# Antibody Loops Against the XerC Core-Binding Domain: A Step-by-Step Walk

The target was the core-binding domain of the tyrosine recombinase XerC from *Mycobacterium bovis*.

Target sequence: MQAILDEFDEYLALQCGRSVHTRRAYLGDLRSLFAFLADRGSSLDALTLSVLRSWLAATAGAGAARTTLARRTSAVKAFTAWAV

Starting antibody Fv, heavy chain (HC) and light chain (LC), each numbered straight through from its first residue: VH: QVQLVQSGGEVKKPGASVKVSCKASGYRFRFRHISWVRQAPGQGLEWMGWIFPNSDRTNYEQKFQGRVTMTTDTSTGTAYMELRSLTSDDTAVYYCARIMKYPFTFRAASAIDVWGQGTTVTVSS VL: DIQLTQSPDSLAVSLGERATINCKSSQSLYDDDEDEDLLAWYQQKPGQPPKLLIYWASNRASGVPDRFSGSGSGTDFTLTISSLQAEDVAVYYCQQSHNGTYTFGGGTKVDIK

The predicted pose of the binder on its target:
Amino acid sequence: MQAILDEFDEYLALQCGRSVHTRRAYLGDLRSLFAFLADRGSSLDALTLSVLRSWLAATAGAGAARTTLARRTSAVKAFTAWAV
Amino acid sequence: QVQLVQSGGEVKKPGASVKVSCKASGYRFRFRHISWVRQAPGQGLEWMGWIFPNSDRTNYEQKFQGRVTMTTDTSTGTAYMELRSLTSDDTAVYYCARIMKYPFTFRAASAIDVWGQGTTVTVSS
Amino acid sequence: DIQLTQSPDSLAVSLGERATINCKSSQSLYDDDEDEDLLAWYQQKPGQPPKLLIYWASNRASGVPDRFSGSGSGTDFTLTISSLQAEDVAVYYCQQSHNGTYTFGGGTKVDIK
């Protein structure tokens, strides 16, 4: 899992020109998603739109701001686009 | 451009094993399931199983459970399928193929979008 | 285990006419997570690997001509070729991917009459 995050971080820096702040936030969001999957006995190959909606709902239920939800959505969009 | 290039045809005796390779290029190998499908002469398509390179997790069709092993080498972008204890019923063209991926899903739940050229395996005494 | 039954086994259709191929599943192919029916259609010509035509029952794959269309839901699915061309002579297969396993139908051979 860390190897994936390292590769994605490199992609964001070198090919997308993202700032250190944005990259750190996106990696934190992805670690949260991967932990969410692991807590449910799942791994990346079980990721679906339904799972993503559940993760964002749990984020909102924990009191996260709207800007945090938007950033998490952007992080996942960037990650899934990179993975295609 | 996306390609799956398979190893050359093989002739085997009953009881032997065969290992077919499938070299992928033009896409992120780690995040796409590779499926293996075979077709006996004059017959339809038969799914054998898939592997997810990121985790090496596999799902084998029940018929092949215990006889097939699917592996990947992510450093070379190569998938392998080994079929053991061959009989003449295993004579077929063997295809590696990539399962289509949609945004926000990594699960094997879609069609097969790219196929290798096929590898002919002939099992004869 | 999900079984797919294709019909007919073969058909001959005049050039420019409509060809209709049916696929029936022993179980529903609707998937709650994807909100789609997990059925695909492939075309295979002699000596070639299969080519994807339709995914998730009704979506045309990139580069597939408009004359190919898929319809149906649940257990009953149809591939339609609205105006058969000479290049459409092939064997057509349906395929399901429900439950993370893959099953192909027995195939339908389409010829020019």

Every structure and every outcome in this talk was computed, and none was measured at the bench.

## Step 1: H33Y on the HC

The first mutation was H33Y, in CDR-H1 of the HC. In the starting design, H33 sat at the edge of the interface, only just within reach of the target's D45.

H33Y was predicted to diminish binding, so the starting design remained the best design so far. The model could not settle on a reliable placement for Y33, which leaves no new contacts to compare. One possible reason is charge: histidine can carry a positive charge, which would suit an acidic neighbor like D45, and tyrosine offers none.

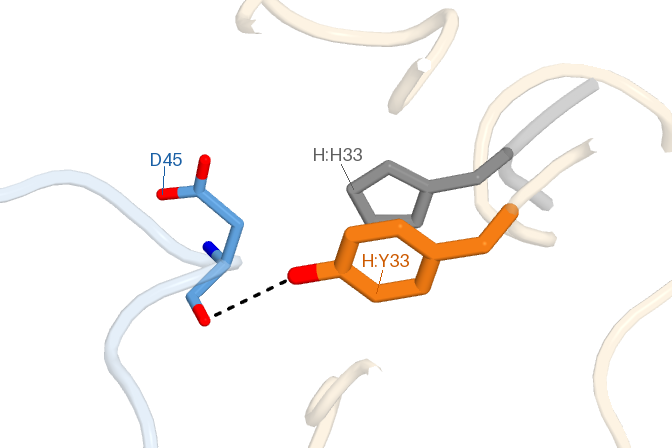
Close-up of H33Y on the HC, with the old side chain in gray, the new one in orange and the target's D45 in blue. Throughout, dashed lines are the polar contacts of just the one model drawn; the text goes by what most predictions agree on, which may be fewer bonds.

## Step 2: H33Y + R107S on the HC

This step paired H33Y with R107S, in CDR-H3. H33 was the same marginal neighbor of D45 as before, while R107 rested against the target's T48.

The pair scored far below the best design so far, which stayed as it was. Neither Y33 nor S107 was placed with any confidence. H33Y alone had cost less against the same design, so R107S probably added to the damage. Serine is much shorter than arginine and uncharged, so it may not have reached T48 as R107 did.

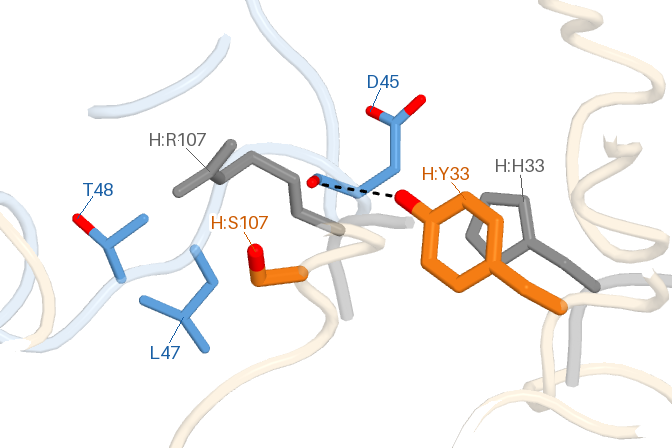
Close-up of H33Y + R107S on the HC, with the target's D45, L47 and T48.

## Step 3: K101Q on the HC + E34N on the LC

Here one mutation fell on each chain. K101, in CDR-H3 of the HC, lay against V84 at the end of the target's chain. E34, in CDR-L1 of the LC, made only a marginal approach to T48.

Together, K101Q + E34N were predicted to boost binding, and both were carried forward in the new best design. Q101 kept the contact with V84, and N34 now sat close to L49 instead of T48. Other parts of the HC shifted too. The salt bridge to the target's E7 passed from R30 to R28, R32 reached V84, and T105 settled against T48. In exchange, F31 lost W82, and F104 lost its backbone-to-backbone hydrogen bond with L49.

Both mutations removed a charge, and an uncharged glutamine may sit more easily beside nonpolar V84. The two were never tested apart, so neither can take the credit.

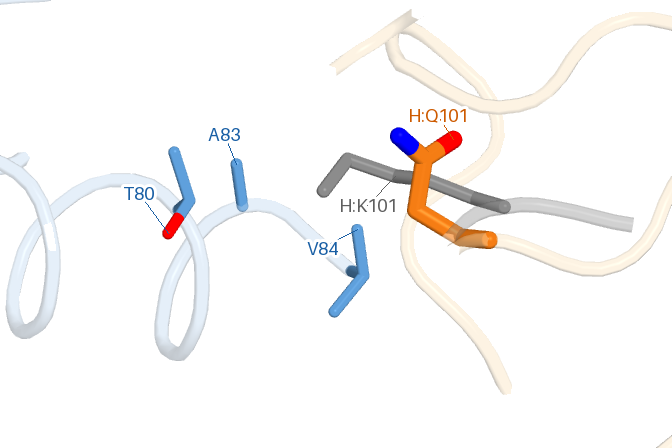
Close-up of K101Q on the HC, with the target's T80, A83 and V84.

## Step 4: P103I on the HC

P103 sits in CDR-H3, and in the best design so far it came only marginally close to the target's L49. The mutation was P103I.

It scored about level with the best design so far, which was kept. I103 did find new company, resting against K77 and A81, and F31 regained its contact with W82. Isoleucine is a greasy side chain that can cover nonpolar surface, yet the extra contacts brought no predicted gain. A longer contact list is not the same thing as a better design.

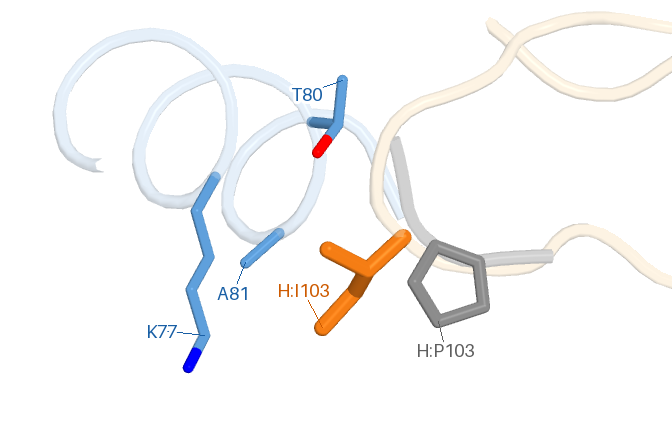
Close-up of P103I on the HC, with the target's K77, T80 and A81.

## Step 5: R28Y on the HC

R28, in CDR-H1, was doing several jobs at once. It formed a salt bridge with the target's E7, its side chain hydrogen-bonded to the backbone of W82, and it lay against W82 and A83. The mutation was R28Y.

This one was predicted to diminish binding, and R28 stayed. Y28 still lay against W82 and A83, but the salt bridge and the hydrogen bond were gone. The likely reason is that tyrosine can replace arginine's bulk here but not its positive charge, which E7 had been answering.

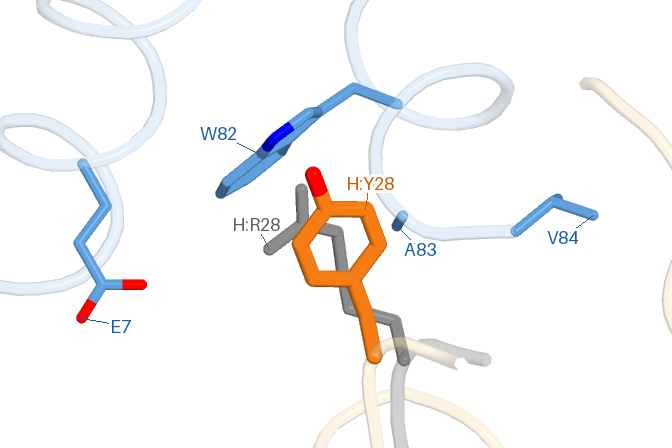
Close-up of R28Y on the HC, with the target's E7, W82, A83 and V84.

## Step 6: F106I on the HC

F106, in CDR-H3, looked well buried. It touched L44, L47, F79, T80 and A83 on the target, and its backbone hydrogen-bonded to the backbone of L47. The mutation was F106I.

F106I scored above the best design so far and took its place. I106 kept the backbone hydrogen bond with L47, but of the side-chain contacts only L44 remained, and R107 let go of T48. The contacts alone therefore do not explain the predicted gain. What can be said is that a smaller nonpolar side chain was accepted here, and that the backbone link survived the change.

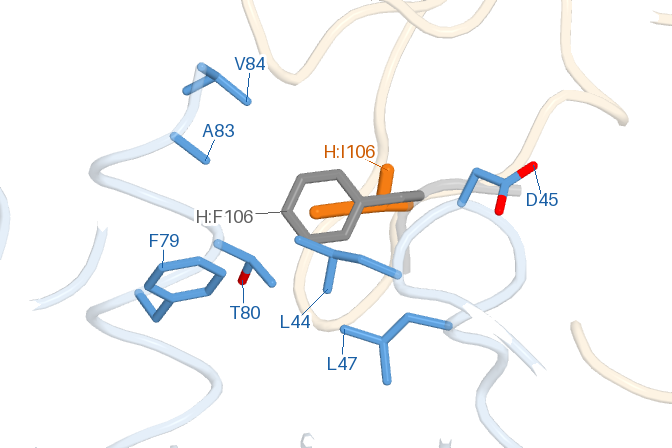
Close-up of F106I on the HC, with the target's L44, D45, L47, F79, T80, A83 and V84.

## Step 7: N54R + R57L on the HC

Both mutations fell in CDR-H2. N54 sat loosely near M1, I4 and L44, and R57 held a salt bridge with the target's D45.

N54R + R57L scored far below the best design so far and were dropped. Neither new side chain was placed reliably. Leucine has no charge, so R57L would have given up the salt bridge with D45, a plausible source of at least part of the loss. How much N54R contributed cannot be told from the pair.

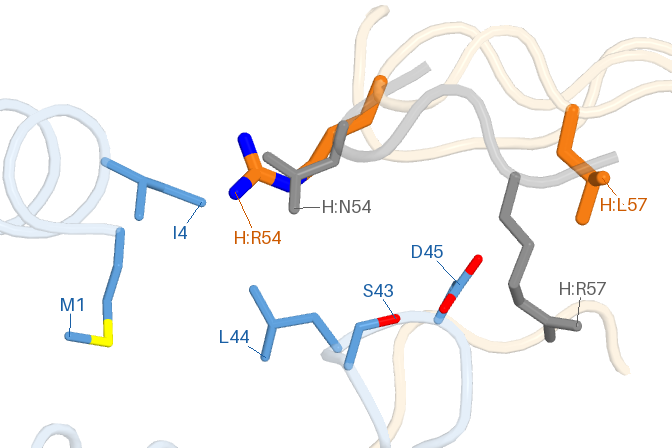
Close-up of N54R + R57L on the HC, with the target's M1, I4, S43, L44 and D45.

## Step 8: R28Y + N54I on the HC

R28Y came back, this time on the newer design and joined by N54I. R28 was now hydrogen-bonded to the backbone of W82 and lay against W82 and A83, with no salt bridge in this model. N54 was still a loose neighbor of M1, I4 and L44.

The pair was predicted to diminish binding by a wide margin, and the best design so far stood. Neither Y28 nor I54 had a dependable position. R28Y had already been unfavorable alone on an earlier design, which fits the loss of arginine's charge and hydrogen bonding. The larger drop may owe something to N54I, but no variant tested that mutation by itself.

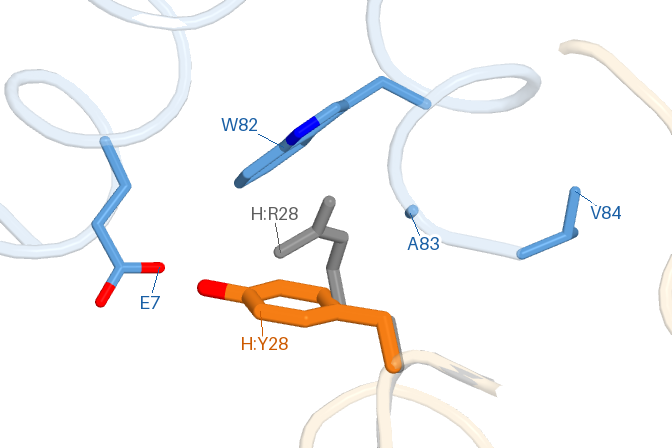
Close-up of R28Y on the HC, with the variant laid onto the earlier design's pose, beside the target's E7, W82, A83 and V84.

## Step 9: F52L on the HC

F52, in CDR-H2, lay against the target's L44 and D45. The mutation was F52L.

F52L scored far below the best design so far, so F52 was retained. L52 held on to D45 but lost L44. Nearby, H33 also lost its contact with D45, while D33 on the LC picked up S50. Leucine is nonpolar like phenylalanine, but smaller and not aromatic, so it probably covered this patch less well.

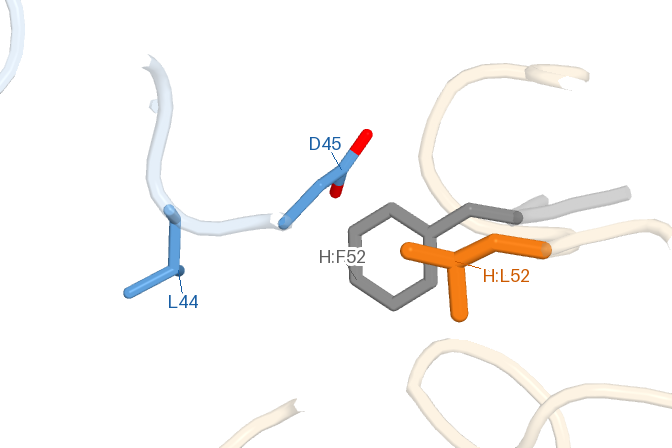
Close-up of F52L on the HC, with the target's L44 and D45.

## Step 10: H33G on the HC

By now H33 was more than a marginal neighbor: it rested directly against D45. The mutation was H33G.

The prediction was a large loss, and H33 stayed in place. G33 had no trustworthy position in the model. Glycine has no side chain, so it had nothing with which to replace histidine's contact with D45. Alongside step 1, this means that both a larger aromatic residue and the smallest residue of all scored below histidine here.

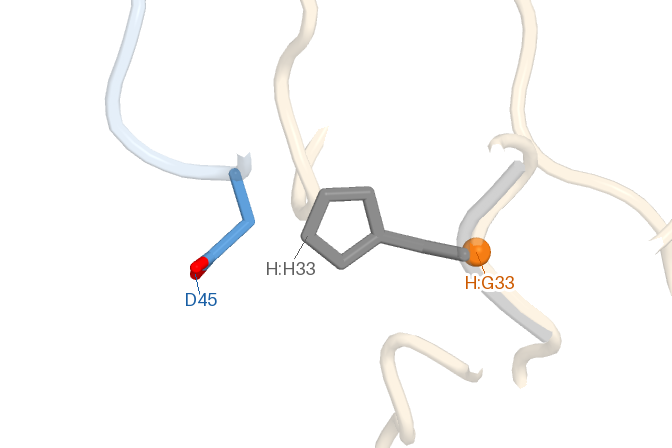
Close-up of H33G on the HC, with the target's D45.

## Step 11: W50Y on the HC

W50, in CDR-H2, only brushed the target's D45. The mutation was W50Y.

W50Y was predicted to diminish binding, and the best design so far was unchanged. Y50 had no lasting contact with the target. Tyrosine is smaller than tryptophan, which may be why the slight approach to D45 disappeared, but so small a contact hardly accounts for the result.

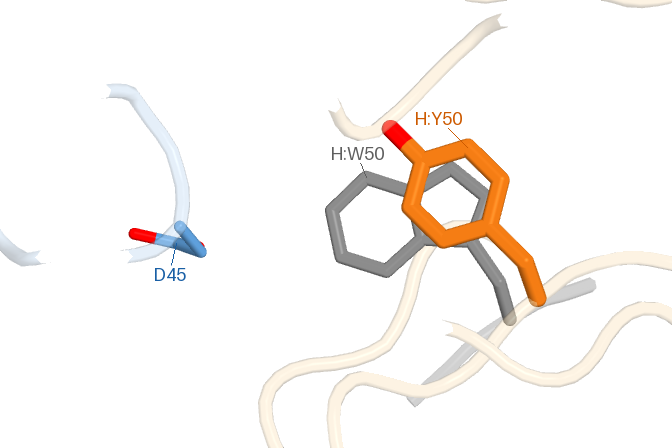
Close-up of W50Y on the HC, with the target's D45.

## Step 12: Y102F on the HC

Y102 sits in CDR-H3, yet it made no lasting contact with the target. The mutation was Y102F, which removes a single hydroxyl group.

Y102F scored above the best design so far and was carried forward. F102 did not touch the target either. The one listed change was elsewhere, where R57 gained a hydrogen bond to S43. Any benefit was therefore probably indirect, and the contacts do not show how it arose.

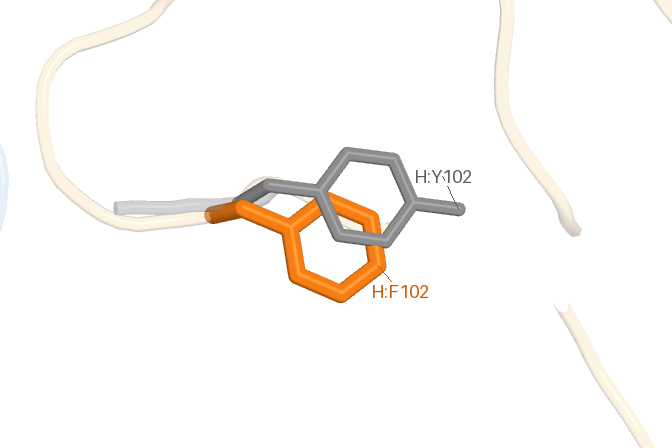
Close-up of Y102F on the HC, where no target residue is close enough to be drawn.

## Step 13: P103I on the HC, on the newer design

P103I was tried again, now in the company of I106 and F102. P103 sat at the margin near the target's T80.

This time it scored below the best design so far, and proline was kept. I103 again reached K77 and A81, and R107 regained T48. However, R32 lost V84, and H33 lost both its hydrogen bond to D45 and its contact with that residue. The new nonpolar contacts may simply not have made up for the polar ones lost around D45.

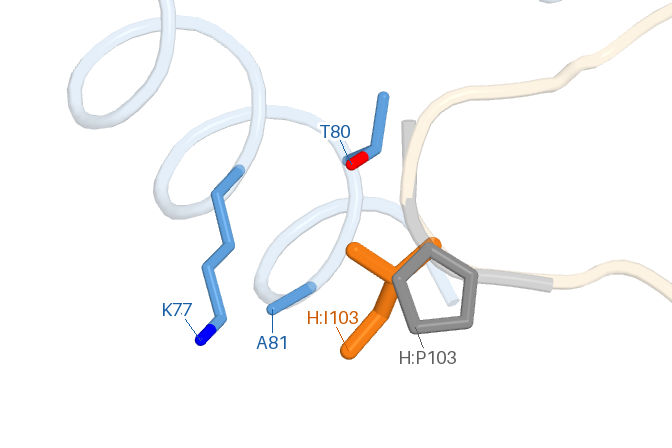
Close-up of P103I on the HC in the newer design, with the target's K77, T80 and A81.

## Step 14: T105V on the HC

T105, in CDR-H3, rested against the target's T48 and L49. The mutation was T105V.

T105V was predicted to diminish binding, and T105 stayed. V105 touched the same two residues, so the differences lay elsewhere: H33 lost its hydrogen bond to D45, and I106 exchanged D45 for T80. Valine is close to threonine in size but has no hydroxyl, so polarity rather than bulk may be what mattered.

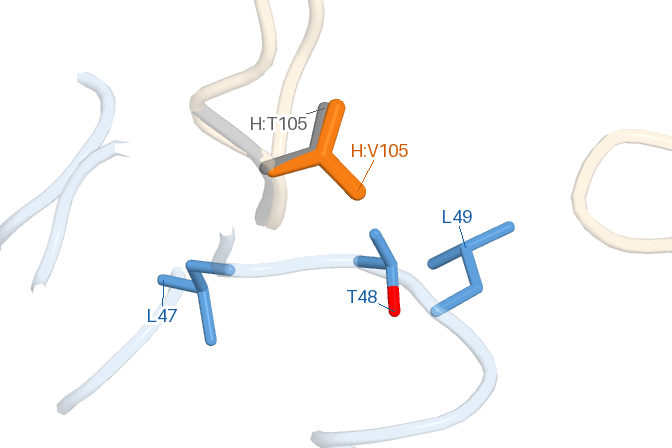
Close-up of T105V on the HC, with the target's L47, T48 and L49.

## Step 15: F104V on the HC + N34D on the LC

F104, in CDR-H3, lay against L52, T73 and K77, and its backbone hydrogen-bonded to T80. On the LC, N34 was only marginally close to L49.

F104V + N34D scored below the best design so far, and neither was kept. V104 held L52, K77 and the backbone hydrogen bond but lost T73, while D34 stayed as marginal as N34. R57 settled against D45 and I106 against L47, but H33 lost its hydrogen bond to D45 and I106 its contact there. Valine's smaller size may explain the loss of T73, though the pair does not show which mutation cost more.

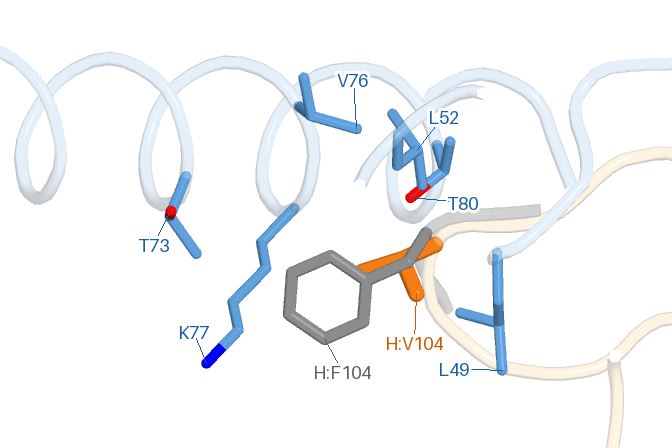
Close-up of F104V on the HC, with the target's L49, L52, T73, V76, K77 and T80.

## Step 16: F52I on the HC

The last mutation returned to F52, still resting against L44 and D45. It was F52I.

F52I scored far below the best design so far, and phenylalanine remained. I52 could not be placed reliably. As with leucine in step 9, isoleucine is nonpolar but smaller and not aromatic, which may leave this patch poorly covered.

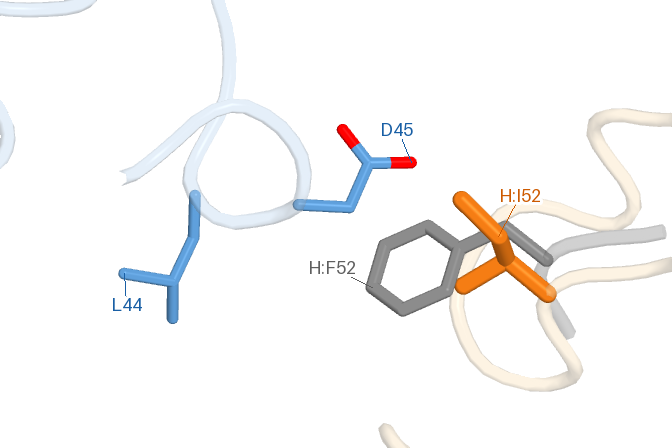
Close-up of F52I on the HC, with the target's L44 and D45.

## The final design

The overall best was the design from step 12, carrying K101Q + F102 + I106 on the HC and N34 on the LC. It was predicted to bind far better than the starting design, though its modelled interface earned only moderate confidence.

Final design, HC and LC: VH: QVQLVQSGGEVKKPGASVKVSCKASGYRFRFRHISWVRQAPGQGLEWMGWIFPNSDRTNYEQKFQGRVTMTTDTSTGTAYMELRSLTSDDTAVYYCARIMQFPFTIRAASAIDVWGQGTTVTVSS VL: DIQLTQSPDSLAVSLGERATINCKSSQSLYDDDNDEDLLAWYQQKPGQPPKLLIYWASNRASGVPDRFSGSGSGTDFTLTISSLQAEDVAVYYCQQSHNGTYTFGGGTKVDIK

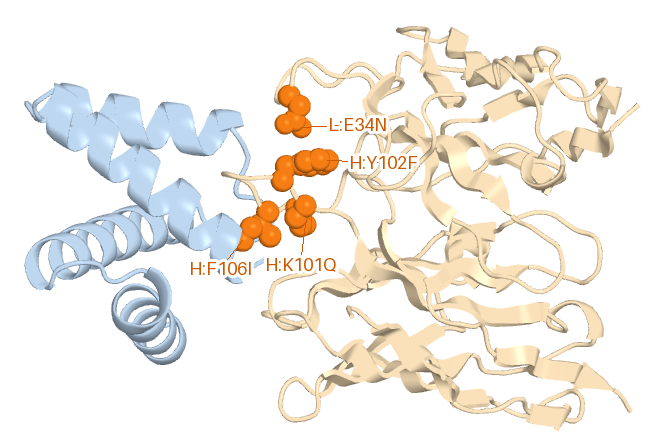
The whole final complex, with the target in pale blue, the binder in pale orange and the side chains that differ from the start as orange spheres.

## What this target wants from a binder

The predictions favored an HC-led interface with a few demanding positions. Around the target's L44 and D45, position 52 called for phenylalanine, since leucine and isoleucine both cost a great deal. Position 33 favored histidine over tyrosine and glycine. Arginine at 57 suits acidic D45, but its replacement was tested only together with N54R, so that lesson is tentative.

Near E7 and W82, position 28 favored arginine, which can offer charge and hydrogen bonds as well as bulk. In CDR-H3, threonine at 105 was preferred to valine, and isoleucine at 106 to phenylalanine. Phenylalanine at 104 appears useful against L52, T73 and K77, though it was challenged only in a pair. Proline at 103 was the safer choice, because isoleucine was neutral at first and unfavorable later.

Some positions mattered without much contact: tryptophan at 50 and phenylalanine at 102 were both preferred to tyrosine. Glutamine at HC 101 and asparagine at LC 34 were favored only as a pair.

What the predictions advise against is trimming the aromatic at 52, removing the positive charge at 28, or judging a mutation by its number of contacts alone.